The target is a SpoU-type tRNA/rRNA methyltransferase domain protein from Microbulbifer, a member of a family that transfers methyl groups to RNA. The binder is a small protein of 68 residues, folded into three helices.

Target sequence: MNIFPLCYLAVDFRTPSNVGALFRLADALGIEKIYLTGTSITPPNPKLKRLSRSTEQSVPFAYWESPIAMAAELREQGYRLICLEVGTDSIELDALEISPSEKACLILGSEREGVATELLEMADEVVHIPMRGINASMNVVTACAIASYAITRQQKDA

Starting binder sequence: NVRHALKSFERNLDDPEYLKELKEAVKDYIKNAKKMAKHQTTEQDRKQFKESYEAIKALLKKIEKRLQ

Predicted starting complex, target first:
Amino acid sequence: MNIFPLCYLAVDFRTPSNVGALFRLADALGIEKIYLTGTSITPPNPKLKRLSRSTEQSVPFAYWESPIAMAAELREQGYRLICLEVGTDSIELDALEISPSEKACLILGSEREGVATELLEMADEVVHIPMRGINASMNVVTACAIASYAITRQQKDA
Amino acid sequence: NVRHALKSFERNLDDPEYLKELKEAVKDYIKNAKKMAKHQTTEQDRKQFKESYEAIKALLKKIEKRLQ
Repeated sequence: MNIFPLCYLAVDFRTPSNVGALFRLADALGIEKIYLTGTSITPPNPKLKRLSRSTEQSVPFAYWESPIAMAAELREQGYRLICLEVGTDSIELDALEISPSEKACLILGSEREGVATELLEMADEVVHIPMRGINASMNVVTACAIASYAITRQQKDA
Repeated sequence: NVRHALKSFERNLDDPEYLKELKEAVKDYIKNAKKMAKHQTTEQDRKQFKESYEAIKALLKKIEKRLQ
């Protein structure tokens, strides 16, 4: 429809700039919901509101203290858990296959700590974006945008 | 959670320009509460959202009193 069955699970997003960018991205792509977990900041927050261009008013969100508990709940609700991270058994993003009828959650770690091992082990998929430059890292919301576009293309082609 | 908003009010009691900005963010949260409640799908989410909503309504009143 106009809202894709893709949600975000953000772990320890402590800066208003990353949370604001995540809301703005979610609004632009019609993402279903944002789960802010751990030490993530949440609305209401004036800096977040400005940086998101007020999209925190339109994108559904919730807060859970435990990212592990939130991930378990989403799996119980039928969401495929996809970690965006480099790790053991990580596959390239282009190899990810998801059907238009599947619900998915992108698990996003903090830039300093990444995604905890326990969450990586819970995930149904671990995917990474191949890098070709000298800098091995990419801003987490930028990476989320690339992954989200790839996933929503597959869901749209039903 | 709304803890950050509650703490930022207390930390900025003497900064009316910040409190005006906080007031606008708080008013927007309240304005969209019915819409956001509709998208809370678990009993835990609904309960937590209701508690946050009541805390933010109380915060708005405190901000308005401080700005008088």

Everything said here about structure or binding, outcomes included, comes out of a computer model; none of it has been measured in a laboratory.

The starting design lies across a proline-rich loop of the target and the strand beside it. Its central helix does much of the work. Binder residues Tyr18, Glu21, Leu22 and Ala25 rest against the target's Pro46, while Val26 and Tyr29 cover Pro44, with Tyr29 also touching Pro43. Farther along, Asp28 forms a salt bridge with the target's Lys49 and a hydrogen bond with its Gln57, and Met36 sits on Pro60 and Phe61. In the loop that follows, Gln40 hydrogen-bonds to the backbone of Phe61. The third helix brings Gln44 and Asp45 to the target's Trp64, Gln48 to Tyr63 and Ile56 to Pro44. Asp45 also pairs with Lys33. At the binder's start, Asn1 touches Tyr63 and uses its backbone to hydrogen-bond to Thr42.

Each candidate below is compared with the running best, which at first is this starting design. Swaps are carried forward only when the candidate ranks higher.

## Candidate 1: E21R and Q44F

This candidate makes two swaps, E21R in the central helix and Q44F at the start of the third. It ranks far lower than the running best, so neither swap is kept. Arg21 still touches the target's Pro46 and Phe44 still touches Trp64, but the whole binder shifts and Gln48 loses its contact with Tyr63. One possible factor is charge: E21R puts a positive side chain near the target's Lys49 and Arg50. The pair doesn't show how much each swap contributes.

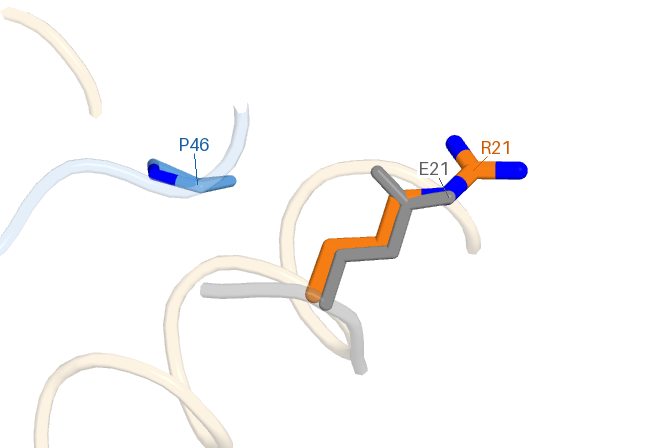
Close-up of E21R beside the target's Pro46, with the old side chain in gray, the new one in orange and the target in blue. Dashes in these pictures mark polar contacts in a single prediction; the text goes by what most predictions agree on, which may be fewer bonds.

## Candidate 2: L22Y

Here a single swap, L22Y, changes a residue that faces the target's Pro46. Predicted binding is weaker, and Leu22 stays. Tyr22 keeps the contact with Pro46, but neighboring Glu21 leaves that proline and forms a salt bridge with the target's Arg50 instead. The larger, partly polar tyrosine probably fits this spot less comfortably than leucine, and the new salt bridge doesn't make up for it.

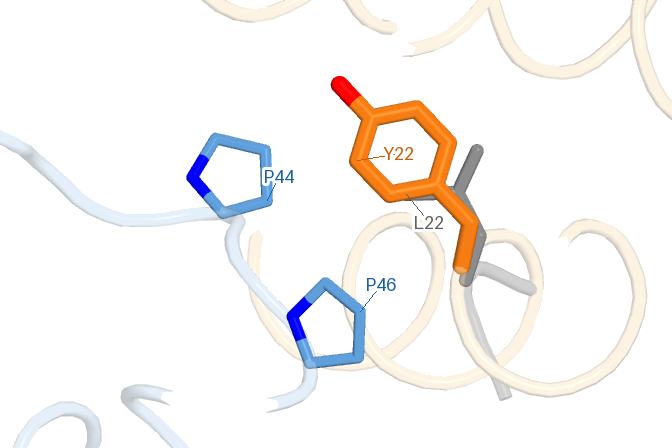
Close-up of L22Y near the target's Pro44 and Pro46.

## Candidate 3: Q40V

Q40V changes the loop between the second and third helices. The swap is predicted to impair binding, so the running best is unchanged. Gln40's side chain hydrogen-bonds to the backbone of the target's Phe61; Val40 makes no lasting contact at all. Asn32 gains hydrogen bonds to the backbone of Glu56 and Val59, yet Asp28 loses its hydrogen bond to Gln57 and Gln44 loses Trp64. The likely reason is simple: valine's side chain cannot hydrogen-bond.

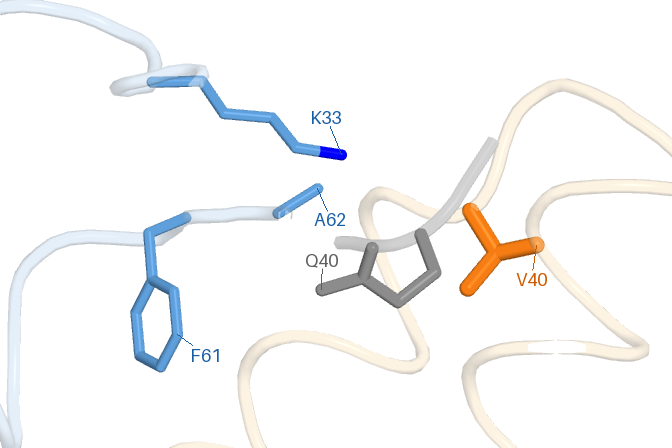
Close-up of Q40V near the target's Lys33, Phe61 and Ala62.

## Candidate 4: A25H and M36L

Two positions on the central helix change together, A25H and M36L. Predicted binding is far weaker, and both swaps are dropped. In the running best, Ala25 sits against the target's Pro46, and Met36 covers Pro60 and Phe61. The model finds no reliable placement for the new version, so its contacts can't be read. Histidine is much larger than alanine and may not fit against the proline, but the pair leaves the blame unassigned.

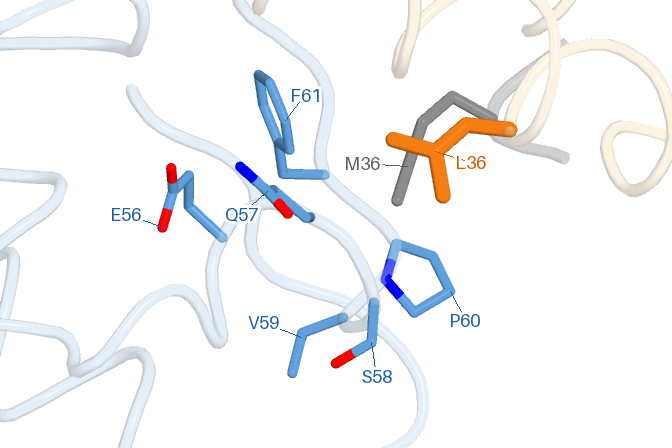
Close-up of M36L near target residues Gln57 to Phe61, with Glu56 also drawn.

## Candidate 5: S52D and A55I

Both swaps, S52D and A55I, fall on the third helix. The candidate ranks higher than the running best and replaces it, so Asp52 and Ile55 are carried forward. Neither position touches the target before or after the change. Gln48 even loses its contact with the target's Tyr63, including a hydrogen bond to that residue's backbone. The contacts therefore don't explain the gain, and nothing separates the two swaps.

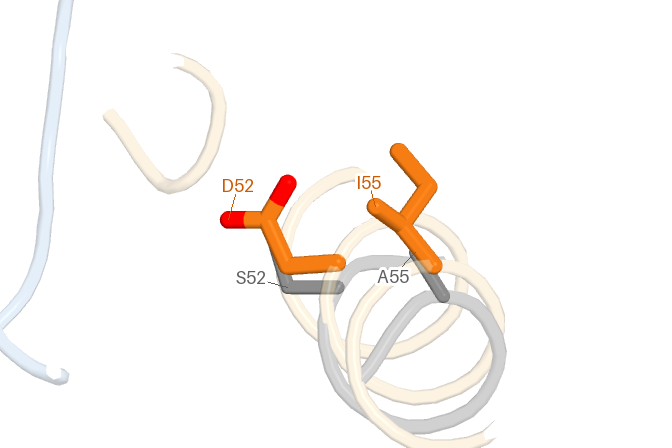
Close-up of S52D and A55I, with no target residue near enough to be drawn.

## Candidate 6: I56A

I56A trims a side chain near the end of the third helix. With this swap the design ranks lower, and Ile56 remains. Ile56 rests on the target's Pro44, which Ala56 no longer reaches. Val2 moves onto that proline, and Asn32 gains a hydrogen bond to the backbone of Glu56. Against that, Asn1 leaves Tyr63, while Asp28 and Lys35 each lose a hydrogen bond to Gln57. The shorter side chain probably gives up useful hydrophobic contact.

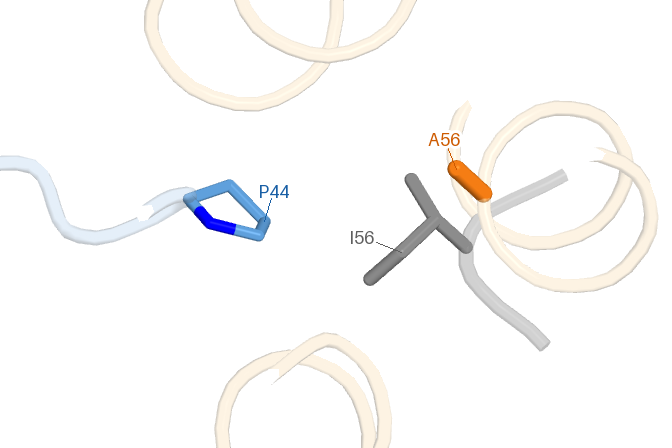
Close-up of I56A near the target's Pro44.

## Candidate 7: Y18L and A25D

Y18L and A25D both alter the side of the central helix that meets the proline loop. Together they are predicted to impair binding severely, and neither is kept. In the running best, Tyr18 lies against the target's Pro46, and Ala25 nestles among Pro44, Asn45 and Pro46. No trustworthy pose emerges for the new pair. Placing a charged aspartate among prolines is a plausible cost, though Y18L may share in the loss.

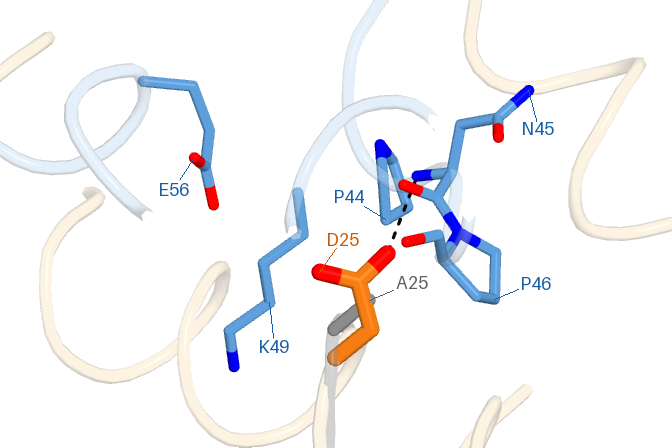
Close-up of A25D near the target's Pro44, Asn45 and Pro46, with Lys49 and Glu56 also drawn.

## Candidate 8: A25G and V26A

A25G and V26A shrink two neighboring side chains. The result ranks far lower, and the running best stands. Gly25 loses Asn45 and Pro46 of the target, keeping only a slight touch on Pro44 and a new one on Lys49. Ala26 makes only marginal contact with Pro44, where Val26 sat firmly. New polar contacts appear elsewhere, including a salt bridge between Asp45 and the target's Lys33, but they don't rescue the design. Glycine has no side chain to cover the prolines, which may matter here; the pair can't prove it.

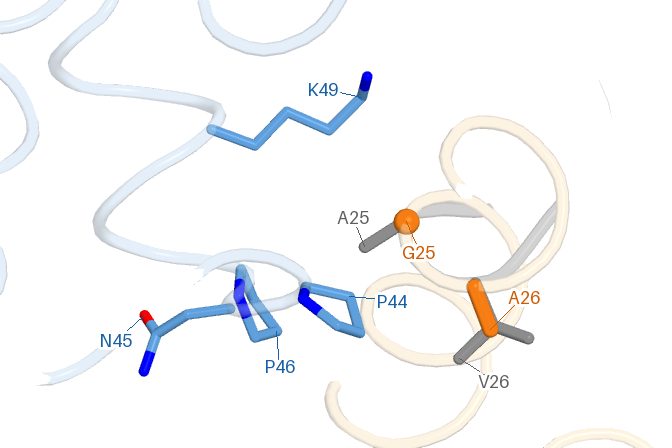
Close-up of A25G and V26A near the target's Pro44, Asn45, Pro46 and Lys49.

## Candidate 9: V2S and A25V

This candidate combines V2S in the first helix with A25V in the second. Predicted binding is weaker, and both swaps are set aside. Val25 keeps all of Ala25's contacts and adds the target's Lys49, while Ser2 loses Val2's light touches on Thr42, Pro43 and Pro44. Met36 also withdraws from Ser58 and Val59. Polar serine may be a poorer neighbor for the prolines than valine, but the effect of the larger Val25 can't be separated out.

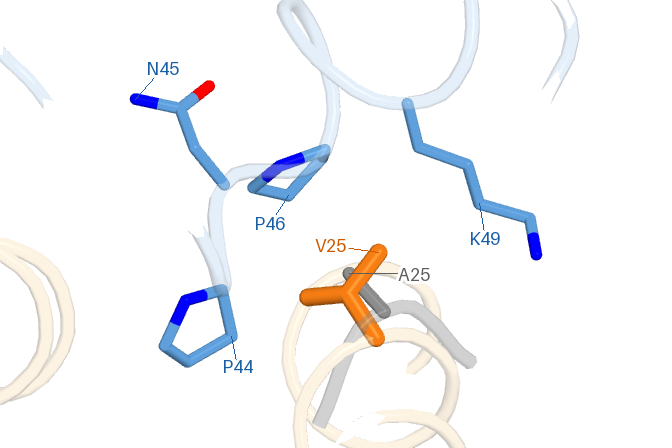
Close-up of A25V near the target's Pro44, Asn45, Pro46 and Lys49.

## Candidate 10: N1R and V26I

N1R changes the binder's first residue, and V26I lengthens a side chain on the central helix. The candidate ranks lower, so Asn1 and Val26 stay. Arg1 keeps both the backbone hydrogen bond to the target's Thr42 and the contact with Tyr63. Ile26 still covers Pro44, and Met36 even gains Phe61. Nothing in these contacts accounts for the drop.

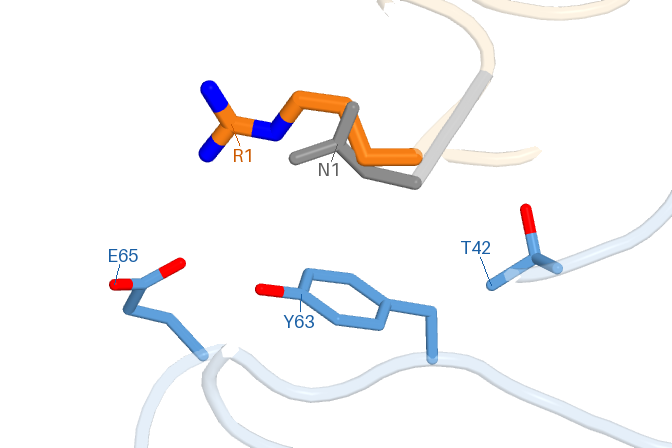
Close-up of N1R near the target's Thr42, Tyr63 and Glu65.

## Candidate 11: N1F and Y18F

N1F and Y18F each place a phenylalanine at the interface. Predicted binding falls far below that of the running best, which is retained. Asn1 holds the target's Thr42 through its backbone and touches Tyr63; Tyr18 rests on Pro46. The changed design has no dependable pose to compare with this. Y18F removes only a hydroxyl group, whereas N1F replaces a small polar side chain with a large aromatic one, but the result doesn't say which matters.

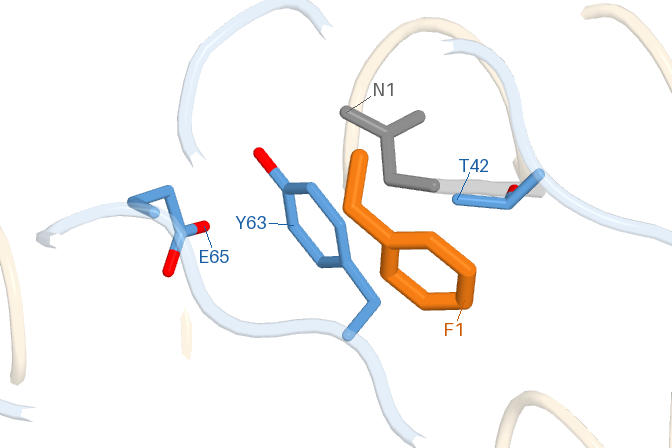
Close-up of N1F near the target's Thr42, Tyr63 and Glu65.

## Candidate 12: D45E

D45E keeps the negative charge at this third-helix position and lengthens the side chain. The swap is predicted to improve binding, and Glu45 joins the running best. Asp45 touches the target's Trp64 and hydrogen-bonds to it. Glu45 does the same, and adds a salt bridge with Lys33 and contact with Ala62. Met36 gains Phe61 but leaves Ser58 and Val59. Glutamate's extra length probably helps it engage the lysine while holding on to the tryptophan.

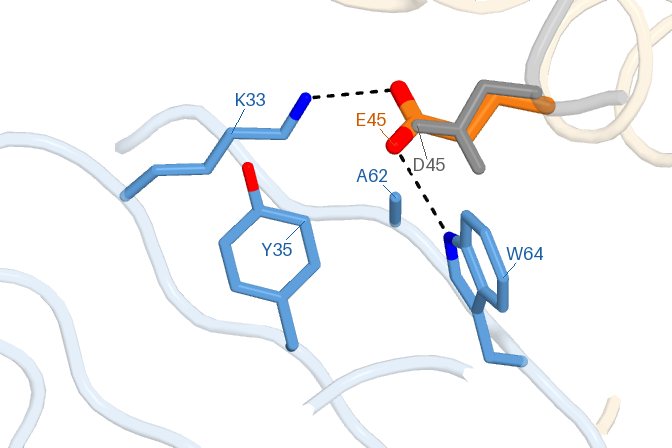
Close-up of D45E near the target's Lys33, Tyr35, Ala62 and Trp64.

## Candidate 13: L22V and E45F

L22V shortens a side chain on the central helix, and E45F replaces the new glutamate with an aromatic residue. This pair ranks far lower and is rejected. Leu22 sits on the target's Pro46, while Glu45 pairs with Lys33 and contacts Ala62 and Trp64. The new arrangement can't be placed with confidence. Phenylalanine has no charge to pair with Lys33, a likely handicap, but L22V could also contribute.

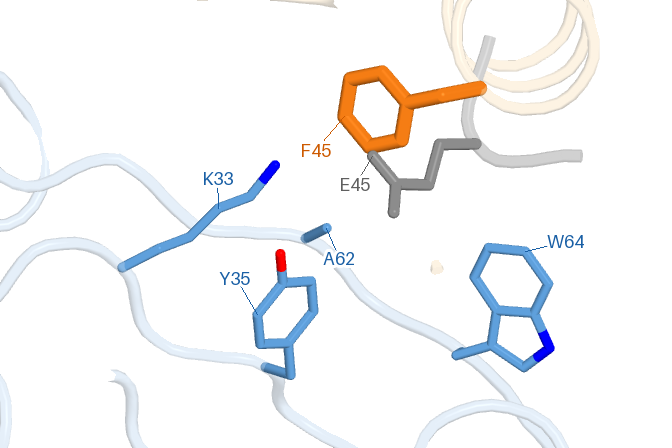
Close-up of E45F near the target's Lys33, Tyr35, Ala62 and Trp64.

## Candidate 14: H39W and E45D

H39W enlarges the last residue of the central helix, while E45D restores the shorter acid. Predicted binding is about level with the running best, which keeps its place along with His39 and Glu45. Trp39 retains the backbone hydrogen bond to the target's Lys33 and spreads from Pro60 across Gln57, Ser58, Val59 and Phe61. Asp45 keeps Trp64 but loses Ala62 and the salt bridge with Lys33. The broader aromatic contact may offset the lost charge pairing, though the two effects aren't measured separately.

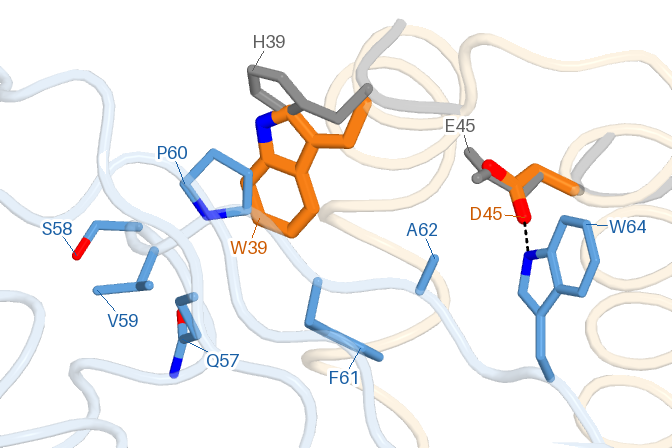
Close-up of H39W and E45D near target residues Gln57 to Ala62 and Trp64.

## Candidate 15: Y29Q

Y29Q, made alone, replaces an aromatic side chain on the central helix. Predicted binding is far weaker, and Tyr29 stays. Tyr29 covers the target's Pro43 and Pro44; for Gln29 the model offers no reliable contacts. Glutamine lacks the ring that tyrosine lays against these prolines, which probably explains much of the loss.

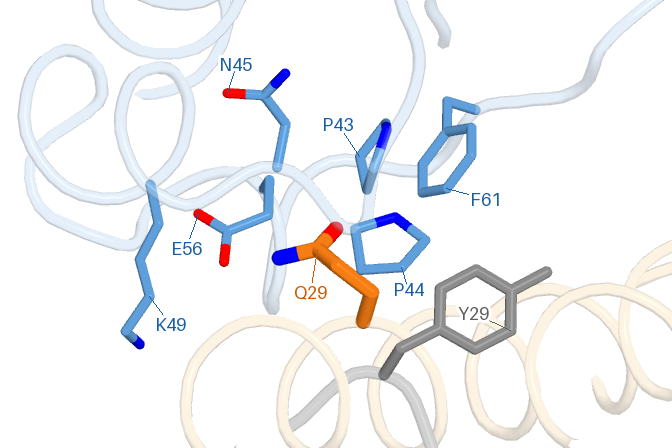
Close-up of Y29Q, laid onto the earlier design's pose, near the target's Pro43 and Pro44, with Asn45, Lys49, Glu56 and Phe61 also drawn.

## Candidate 16: N1D and T42I

N1D gives the first residue a negative charge, and T42I makes the loop before the third helix more hydrophobic. The candidate ranks lower, and neither swap goes forward. Asp1 keeps Asn1's contacts with the target's Thr42 and Tyr63. Ile42 keeps the target's Glu73 and adds Trp64. Elsewhere, Glu21 loses its salt bridge with Arg50, which may contribute; the contacts at the swapped positions don't explain the decline.

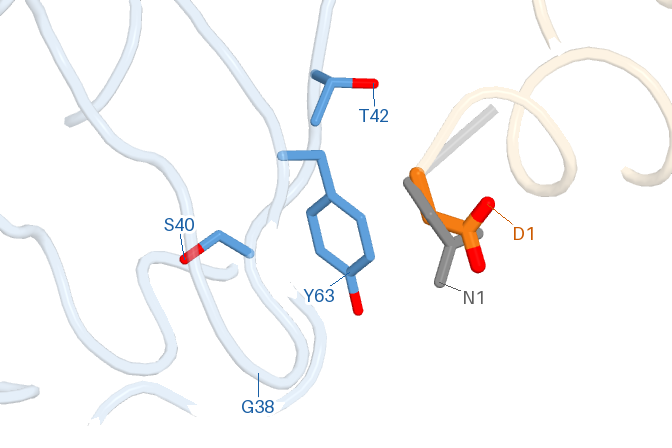
Close-up of N1D near the target's Gly38, Ser40, Thr42 and Tyr63.

## Candidate 17: V26R and N32D

Both swaps, V26R and N32D, bring charge to the central helix. They are together predicted to impair binding badly, so Val26 and Asn32 remain. Val26 lies on the target's Pro44 and Asn32 on Gln57, but no confident arrangement is available for their replacements. A long, charged arginine is a doubtful match for a proline, though N32D may also play a part.

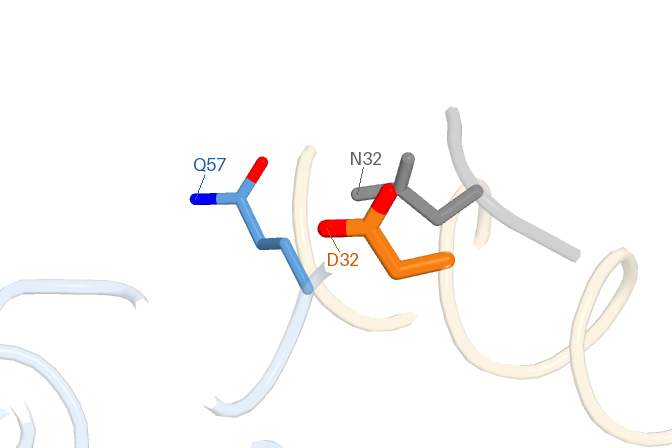
Close-up of N32D, laid onto the earlier design's pose, near the target's Gln57.

## Candidate 18: V26A and K27E

V26A shortens a side chain facing the target, and neighboring K27E reverses a charge. Predicted binding is stronger, and both swaps enter the running best. Ala26 only grazes the target's Pro44, and position 27 makes no lasting contact either before or after. His4 gains a hydrogen bond to the backbone of Thr39, but Ala25 loses Asn45 and Pro46, and Asn32 no longer rests on Gln57. On balance the contacts don't explain the improvement, nor do they show which swap brings it.

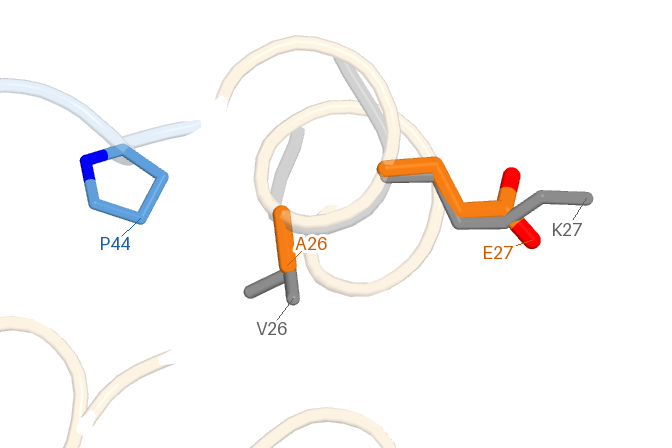
Close-up of V26A and K27E near the target's Pro44.

## Candidate 19: E21L and A26P

E21L removes a charge, and A26P puts a proline within the central helix. The candidate ranks far lower, leaving the running best intact. Glu21 touches the target's Pro46 and pairs with Arg50, while Ala26 makes only slight contact with Pro44. The new version has no trustworthy pose. Proline tends to disrupt a helix, which is a likely cause, but losing Glu21's charge may add to the damage.

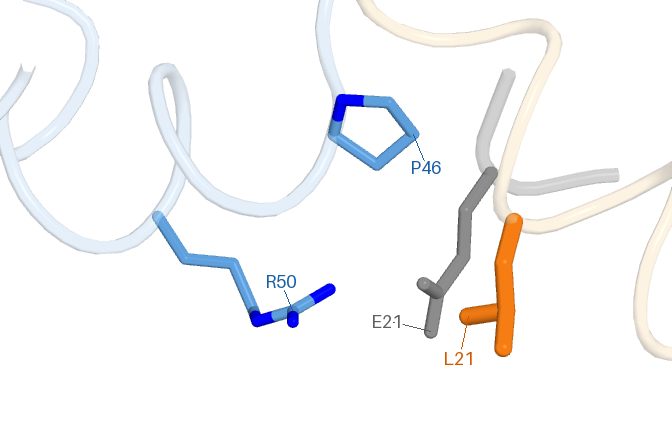
Close-up of E21L, laid onto the earlier design's pose, near the target's Pro46 and Arg50.

## The overall best

The overall best is the design from candidate 18. It carries S52D, A55I, D45E, V26A and K27E, and ranks far higher than the starting design.

Final binder sequence: NVRHALKSFERNLDDPEYLKELKEAAEDYIKNAKKMAKHQTTEQERKQFKEDYEIIKALLKKIEKRLQ

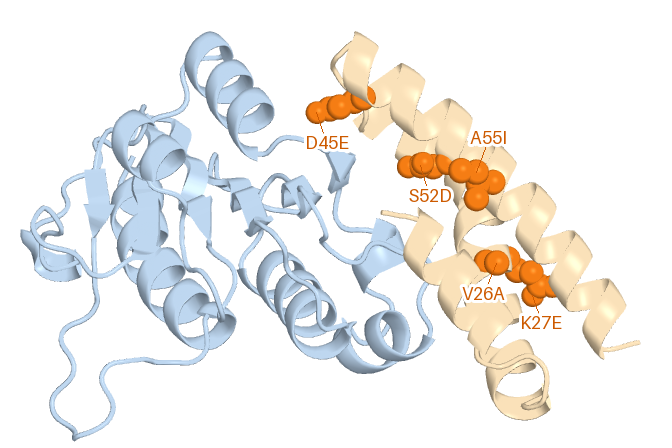
The whole final complex, with the target in pale blue, the binder in pale orange and the side chains that differ from the start shown as orange spheres.

## What this target wants from a binder

The predictions favor a central helix that covers the target's proline loop with well-sized, mostly hydrophobic side chains. Tyr29 has the clearest support: losing its ring alone is very costly. Leu22 is preferred to tyrosine, and Ile56 to alanine. Ala25 is best left alone, since glycine, valine, histidine and aspartate all appear in weaker candidates, though always beside another swap. Tyr18 also looks worth keeping, with the same caution.

Polar groups matter where they have a partner. Gln40 should keep its side-chain hydrogen bond to the backbone of the target's Phe61. At position 45, an acid long enough to reach Lys33 while touching Trp64 is favored, and glutamate does better than aspartate when tested alone. Glu21, facing Pro46 and Arg50, seems a sensible acid to retain, although both of its replacements were tried in pairs.

Position 26 tolerates alanine alongside K27E, so firm contact with Pro44 is not essential there; arginine and proline appear only in much weaker pairs. At position 39, tryptophan is a reasonable alternative to histidine, but its own effect is unresolved.

Finally, more contacts don't guarantee a better prediction. S52D with A55I helps without touching the target, while several candidates that keep or add contacts still rank lower. The safest course is to preserve the proline-facing core, match charges where a partner is in reach, and test paired swaps singly before trusting either one.